# Side-chain preferences of a nanobody directed at an S1-like domain

The surface covered by this nanobody lies on an S1-like domain-containing protein from Akkermansiaceae. It consists of a short helix, the loops on either side and neighbouring strand residues, and it mixes nonpolar side chains with charges of both signs.

Target sequence: MKLYPYQTVQAVAVIAERIADTAFRATLPNGKTTVAFVEKKNAPLRDVLKPGDRVNVTICPADFDRARVDGLAE

Starting nanobody: QLQLVESGGGLVQAGGSMRLSCAASGSFSRNVWGWHRQAPGKQRELVAAIVGDKTYYDDSVKGRFTISRDNTKNTVYLQMNSLKVEDTAVYYCARITRISGVLRQYWGQGTQVTVSS

The two are predicted to dock like this:
């Protein structure tokens, strides 16, 4: 039961601050902070994301403190 | 409203050249221009982008493709030289812009580029 909710999580995160060229601190819907990283296939987002912007993320089961940015949220 | 109008695709022999154009109507803020492509059975991939003074290229196209912008025409170009069969794909123009505080990404309809040997 505990594994089902944490296998793969998709969420909308809100960008809080840039912490590296490819990574941002972001807030998940539950208020928890994660590190949202932007892969090369989404490289333009690295240069345009600002605090308050909403992104779709996938949270990896092996590392809940990190999230992959999939694109802009609607 | 922001609309993207693509042109320039078609059939070309390997080793040839082709220029894609993408004109936009209406813009309220700074824009990111991009070209993406999707080959059959593959995921859409970034080919090239302009963000401010920075340019980005996929490793497979560096030295062969050049992205450029004409600010007076609100148009972005992709000059494709030394074309290879593996460059065959649907090419999409993309824009990221901020409207009323919200970042939005817009896509063109896509244009087919077919490189024959």
């Amino acid at each position: 039961m505990k594994l089902y909710p944490y296998q793969t999580v998709q969420a909308v995160a809100v960008i809080a601050e840039r912490i590296a060229d490819t990574a941002f601190r972001a807030t998940l819907p539950n208020g928890k902070t994660t590190v949202a990283f932007v892969e090369k296939k989404n490289a333009p987002l690295r240069d345009v994301l600002k605090p308050g912007d909403r992104v779709n993320v996938t949270i990896c089961p092996a590392d809940f403190d990190r999230a992959r940015v999939d694109g802009l949220a609607e | 409203q922001l609309q993207l109008v693509e042109s320039g695709g078609g059939l070309v022999q390997a080793g040839g050249s082709m220029r894609l154009s993408c004109a936009a109507s209406g813009s309220f803020s700074r824009n990111v221009w991009g070209w993406h492509r999707q080959a059959p059975g593959k995921q859409r991939e970034l080919v090239a982008a302009i963000v401010g003074d920075k340019t980005y290229y996929d490793d497979s196209v560096k030295g062969r493709f050049t992205i450029s912008r004409d600010n007076t025409k609100n148009t972005v170009y992709l000059q494709m030289n030394s074309l290879k069969v593996e460059d065959t794909a649907v090419y999409y123009c993309a824009r990221i812009t901020r409207i009323s505080g919200v970042l939005r990404q817009y896509w063109g309809q896509g244009t087919q580029v077919t490189v024959s040997s």

Numbering is sequential along each chain and follows no antibody scheme. On the target, A43, P44, L45, D47 and V48 are helical, K40, K41, L49 and K50 lie in loops, and D53 and L72 lie in strands.

Every structure and every effect on binding reported here comes from computation, not experiment. Each candidate is made from, and compared with, the reference: the best design so far, initially the starting nanobody.

## 1. V51->L and L103->F

Binder V51, in CDR2, rests against target P44 and D47, while L103, in CDR3, covers target V48, D53 and L72. This variant's predicted engagement with the target fades sharply. No reliable pose emerges, so contacts offer no explanation, and neither edit can be blamed alone.

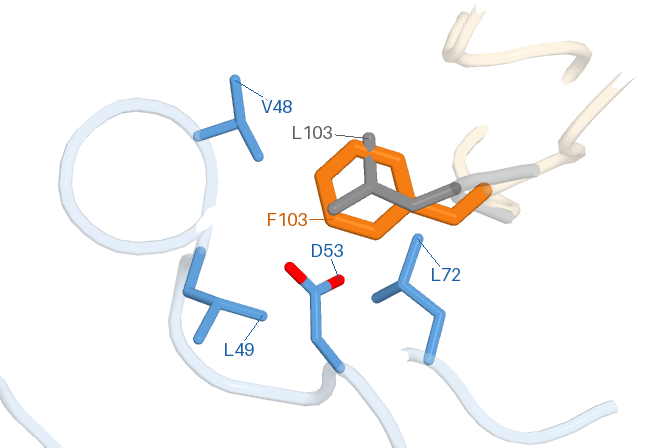
L103->F beside target V48, L49, D53 and L72, with the old side chain gray, the new one orange and target residues blue. The close-ups each come from a single predicted structure, whose polar contacts are dashed; the text follows the consensus of the predictions, so the two can differ.

## 2. I96->P

I96, in the binder's CDR3, grazes target L45 and L72. Following I96->P, predicted affinity decreases relative to the reference. Proline keeps only the faint L72 contact, and binder L103 loses its packing against target V48, perhaps because proline constrains the loop's backbone.

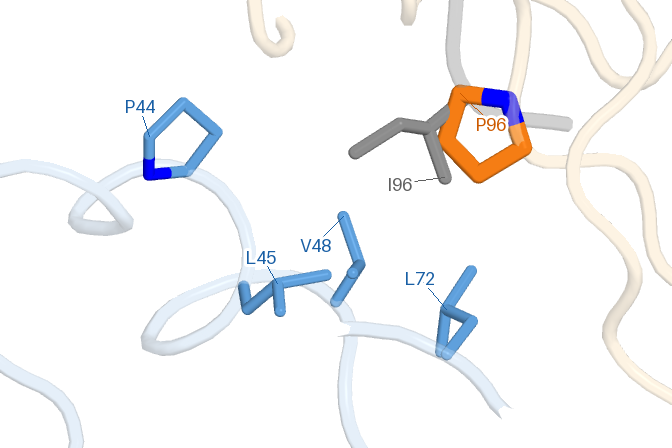
I96->P with target P44, L45, V48 and L72.

## 3. A49->E

Binder A49, in CDR2, only just reaches target P44. The A49->E variant is predicted to perform worse than the reference. Glutamate and binder I96 both pack against P44, but the new carboxylate lies near target D47, and binder Y56 leaves target A43. Charge repulsion probably outweighs the added packing.

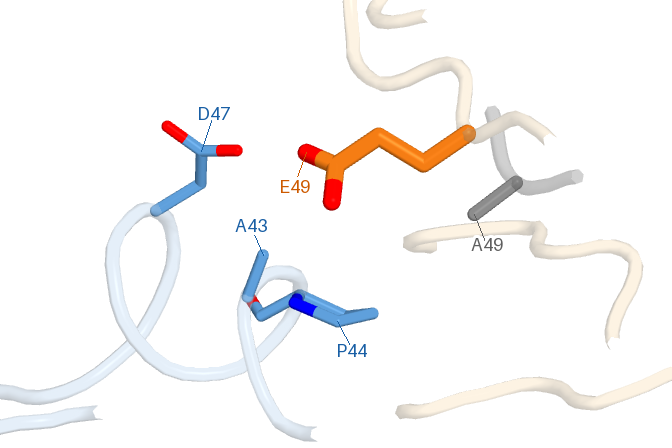
A49->E with target A43, P44 and D47.

## 4. W33->M

Binder W33, in CDR1, has no persistent contact with the target. Under W33->M, modelled binding is better, and this candidate becomes the reference. Methionine makes no lasting contact either, but binder A49 now packs against target P44. Removing the bulky indole may let neighbouring residues settle against the helix.

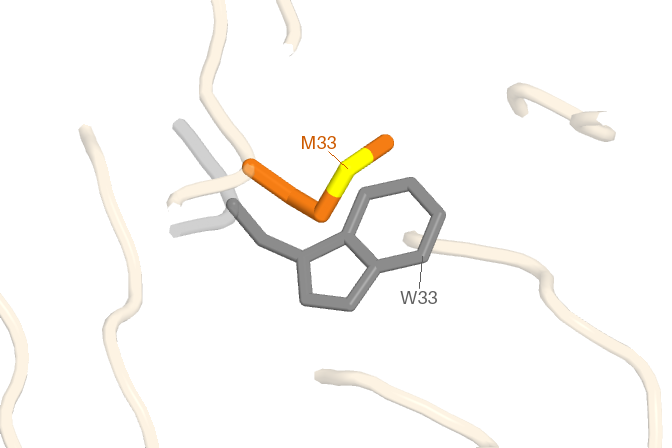
W33->M, with no target residue near enough to draw.

## 5. A49->K

Binder A49, now resting on target P44, becomes lysine. The variant's computed engagement with the target fades sharply. Lysine packs on P44, hydrogen-bonds to the backbone of target A43 and forms a salt bridge with target D47. Binder Y56 loses its packing on P44, and binder K62 is no longer near target K40. These mostly favorable changes explain the result poorly, but since glutamate also fares badly here, space may matter more than charge.

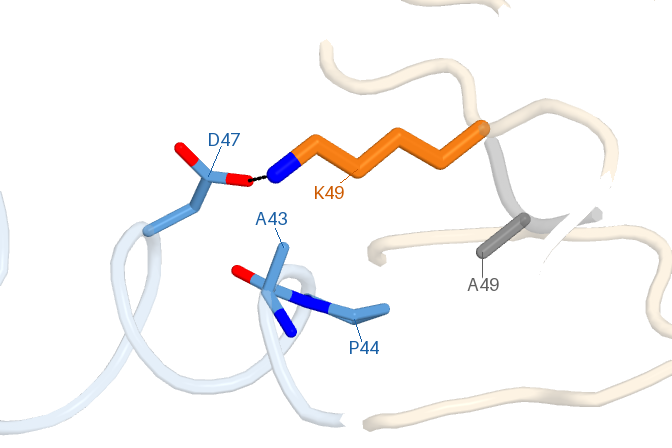
A49->K with target A43, P44 and D47.

## 6. D53->E

The binder's own D53, in CDR2, makes no sustained target contact. Following D53->E, predicted affinity is maintained, and the reference stays unchanged. Glutamate keeps the charge and likewise stays clear of the target, which probably explains the tolerance.

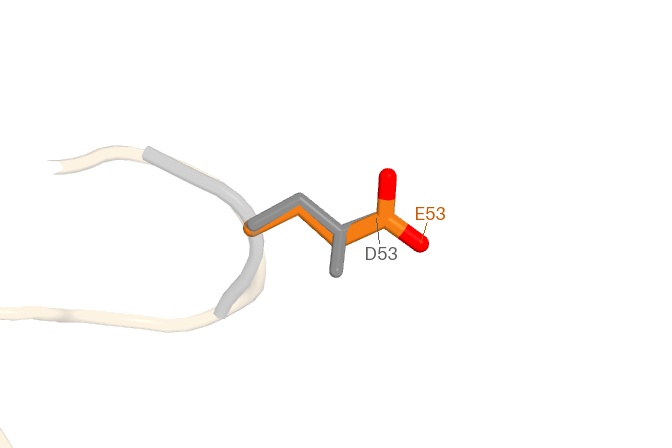
Binder D53->E, with no target residue near enough to draw.

## 7. R98->K

Binder R98, in CDR3, forms a salt bridge with target D53, hydrogen-bonds to the backbone of target V48 and lies against the like-charged target K50. The R98->K variant is predicted to perform worse than the reference. Lysine retains only the salt bridge, although binder V51 and I96 gain packing on target P44 and L72, respectively. Arginine's branched guanidinium group seems able to link D53 and the backbone where a single amine cannot.

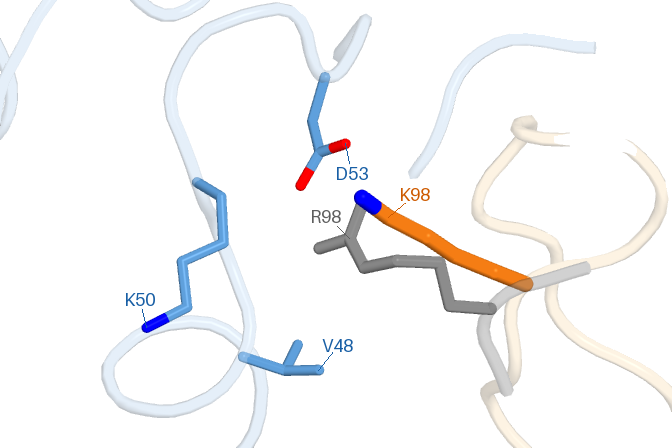
R98->K with target V48, K50 and D53.

## 8. V32->P and L103->I

Binder V32, in CDR1, sits against target P44 and V48, and binder L103 against target V48, D53 and L72. Under these edits, modelled binding is essentially unaffected, and neither is carried forward. Proline gives up P44 and isoleucine gives up V48. New packing may compensate: binder V51 and I96 both meet V48, and I96 also meets L72.

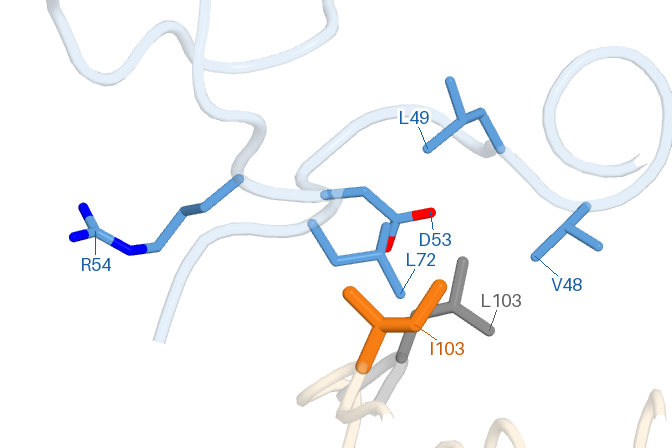
L103->I with target V48, L49, D53, R54 and L72.

## 9. N31->D and V51->L

Binder N31, in CDR1, has no stable target contact, and binder V51 brushes target V48. This variant's predicted engagement intensifies greatly, and it becomes the reference, carrying both edits alongside W33->M.

The contacts do not explain the gain. Aspartate stays off the target, leucine only skims target D47 and V48, and binder V32 and A49 lose packing on target V48 and P44, respectively. Neither edit can be credited alone, although the presence of L51 here casts suspicion on L103->F in candidate 1.

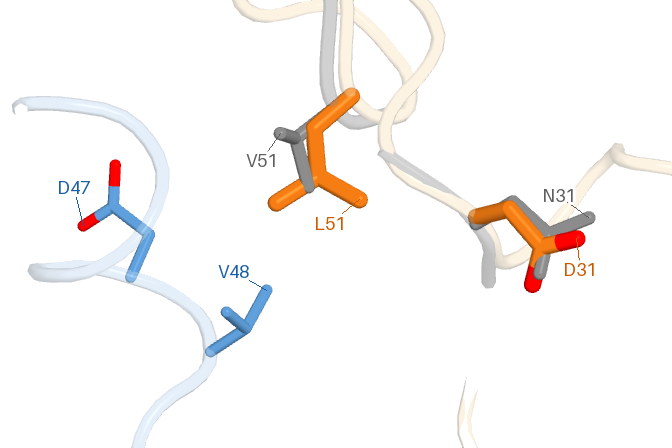
V51->L and N31->D with target D47 and V48.

## 10. V32->F

In the new reference, binder V32 packs against target P44. Following V32->F, predicted affinity decreases steeply. The ring spreads over target P44, D47 and V48, while binder Y56 loses its contact with P44. The added bulk may disturb the fit around the helix despite touching more of it.

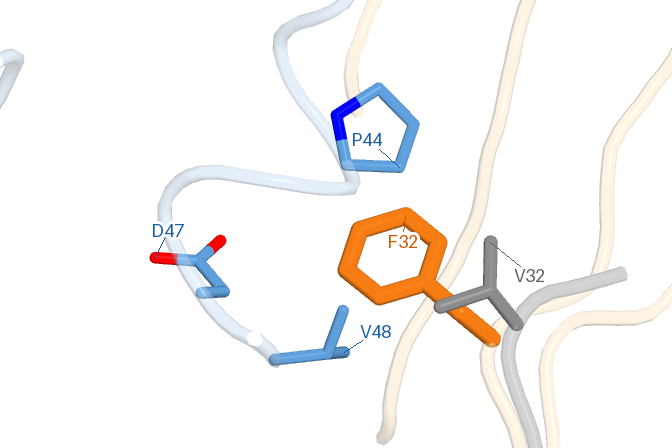
V32->F with target P44, D47 and V48.

## 11. V32->E

The same binder valine, beside target P44, becomes glutamate. This variant is expected to perform far worse than the reference. Glutamate keeps the P44 contact but brings negative charge close to target D47. Binder Y56 again loses P44, while binder L103 gains target L49. As with A49->E, repulsion from D47 is a plausible cause.

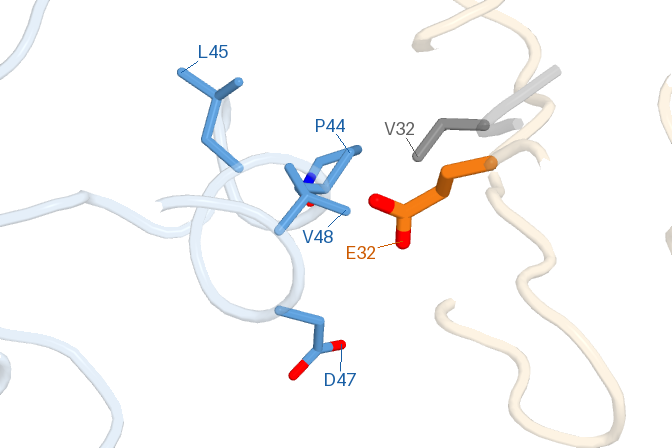
V32->E with target P44, L45, D47 and V48.

## 12. R98->K alongside D31 and L51

Binder R98 still links target D53 to the V48 backbone, close to target K50. Under R98->K, modelled binding is far worse. Lysine now scarcely reaches D53, and framework residue L46 of the binder loses its packing on target K41. The missing salt bridge may explain why the same edit costs more than in candidate 7.

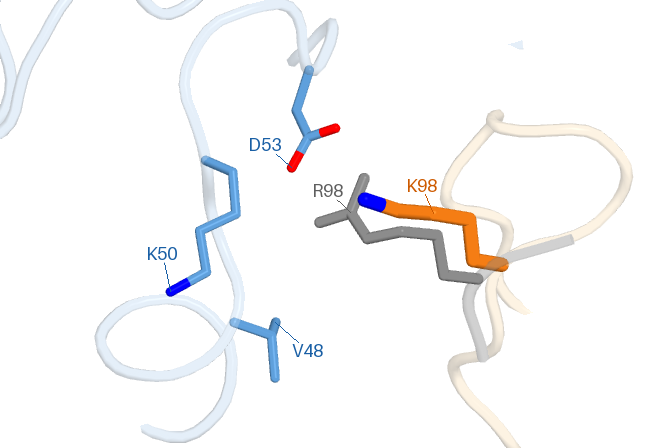
R98->K with target V48, K50 and D53.

## 13. G101->L

Binder G101, in CDR3, has only a glancing contact with target D53. The G101->L variant's predicted engagement remains steady, and the edit is not retained. Leucine touches D53 just as lightly, suggesting that its bulk points away from the target. Binder L46 loses target K41 here too, so that contact appears dispensable.

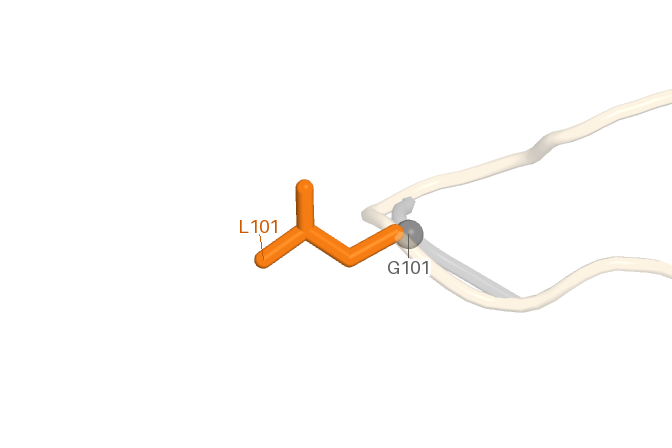
G101->L, with no target residue near enough to draw.

## 14. G101->N and Q105->W

In the binder's CDR3, G101 grazes target D53 and Q105 grazes target L72. Following both edits, computed affinity decreases relative to the reference. Asparagine remains marginal to D53, tryptophan packs against L72, and binder L46 loses target K41. The contacts give no clear cause, and the effects of the edits cannot be separated.

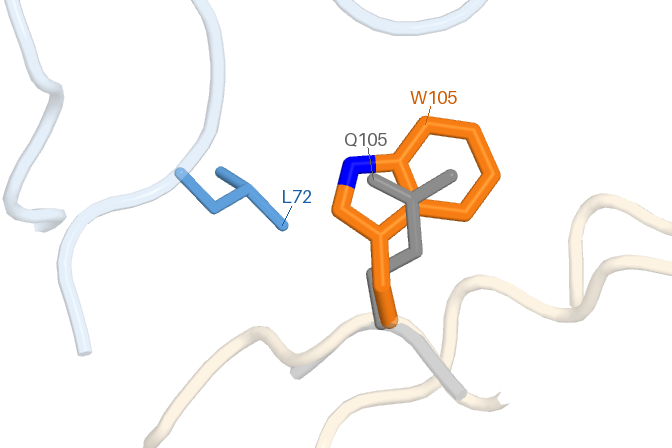
Q105->W with target L72.

## 15. R98->F

Phenylalanine replaces binder R98, the partner of target D53 and the V48 backbone. The variant is predicted to perform far worse than the reference. It cannot be placed on the target with confidence, so its contacts are unknown. A likely reason is that a phenyl ring offers neither arginine's charge nor its hydrogen-bond donors.

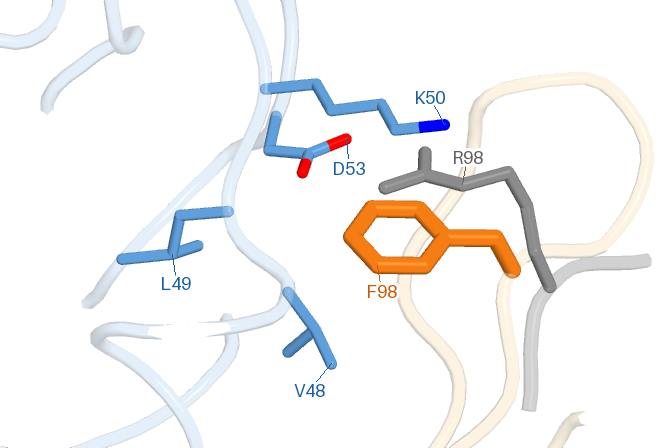
R98->F, laid onto the earlier design's pose, with target V48, L49, K50 and D53.

## 16. R98->Y and G101->R

Binder R98 bonds to target D53 and the V48 backbone, while binder G101 lies at the fringe of D53. Under these edits, predicted binding is worse. Tyrosine packs against D53 and hydrogen-bonds to it, but the salt bridge and backbone bond are gone, and R101 finds no lasting partner. Binder V32, A49 and L51 gain packing on target V48, P44 and D47, respectively, while binder L46 loses target K41. An arginine at 101 apparently cannot stand in for one at 98.

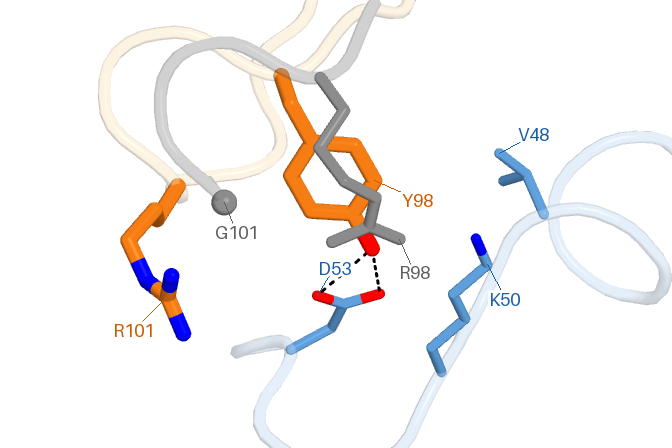
R98->Y and G101->R with target V48, K50 and D53.

## 17. L51->G

Binder L51 lightly touches target D47 and V48. The L51->G variant's modelled engagement fades. Glycine makes no persistent contact, and binder V32 loses its packing on target P44. The leucine may therefore contribute by supporting its neighbours.

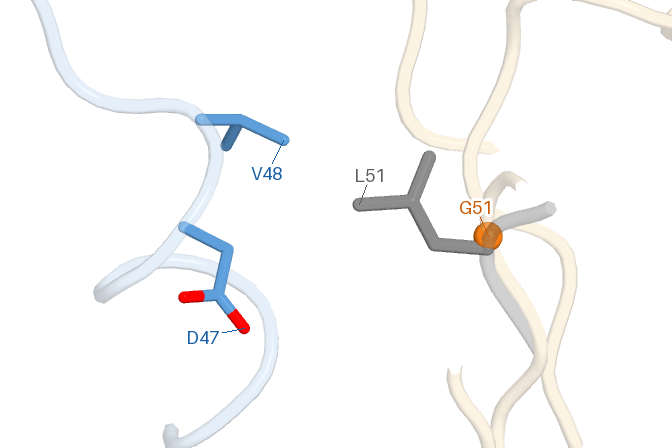
L51->G with target D47 and V48.

## 18. L51->F and L103->Y

Binder L51 skims target D47 and V48, and binder L103 fits against target V48, D53 and L72. Following these edits, predicted affinity decreases steeply, and no dependable pose is obtained. Together with candidate 1, this suggests that an aromatic ring is too large for position 103, although both candidates also alter position 51.

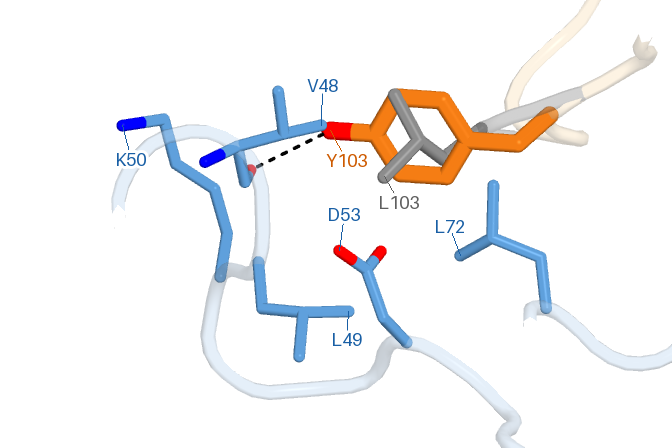
L103->Y with target V48, L49, K50, D53 and L72.

## 19. R98->S

Serine replaces binder R98, which spans target D53 and the V48 backbone. The variant is expected to perform far worse than the reference. Serine merely brushes target K50 and is presumably too short to reach either of arginine's bonding partners.

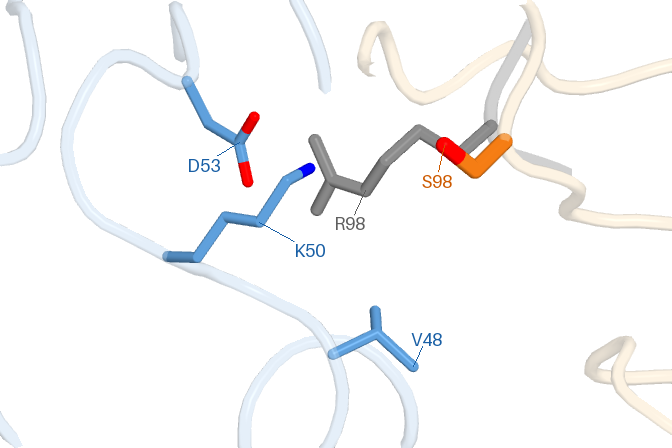
R98->S with target V48, K50 and D53.

## What the predictions favor

The best design overall is candidate 9, which carries N31->D, W33->M and V51->L. It has a confidently modelled interface and is predicted to bind far better than the starting nanobody.

Final sequence: QLQLVESGGGLVQAGGSMRLSCAASGSFSRDVMGWHRQAPGKQRELVAAILGDKTYYDDSVKGRFTISRDNTKNTVYLQMNSLKVEDTAVYYCARITRISGVLRQYWGQGTQVTVSS

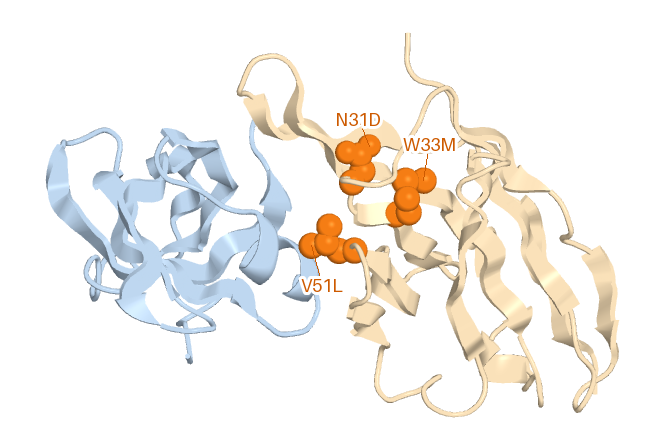
The whole final complex, with the target pale blue, the binder pale orange and side chains that differ from the start as orange spheres.

In this model, binder V32, L46 and Y56 gather around target P44, with L46 also meeting target K41 and Y56 meeting target A43. Target D47 takes a salt bridge from binder K54 and a hydrogen bond from Y56, and target K40 pairs with binder D59. Binder positions 46, 54, 56 and 59 are never edited, so their importance is inferred from the structure alone.

The clearest predicted preference is for arginine at binder position 98, joining target D53 to the V48 backbone. The predictions also favor an aliphatic side chain at 103, against target D53 and L72, a compact nonpolar one at 32 and a small one at 49. Binder D31, M33 and L51 are worth keeping although they make little direct contact, while positions 53 and 101 tolerate glutamate and leucine, respectively.

The predictions argue against replacing binder R98, placing acidic side chains near target D47, putting long or bulky residues at binder positions 32 and 49, and removing the side chain at 51. More tentatively, they also disfavor an aromatic ring at 103.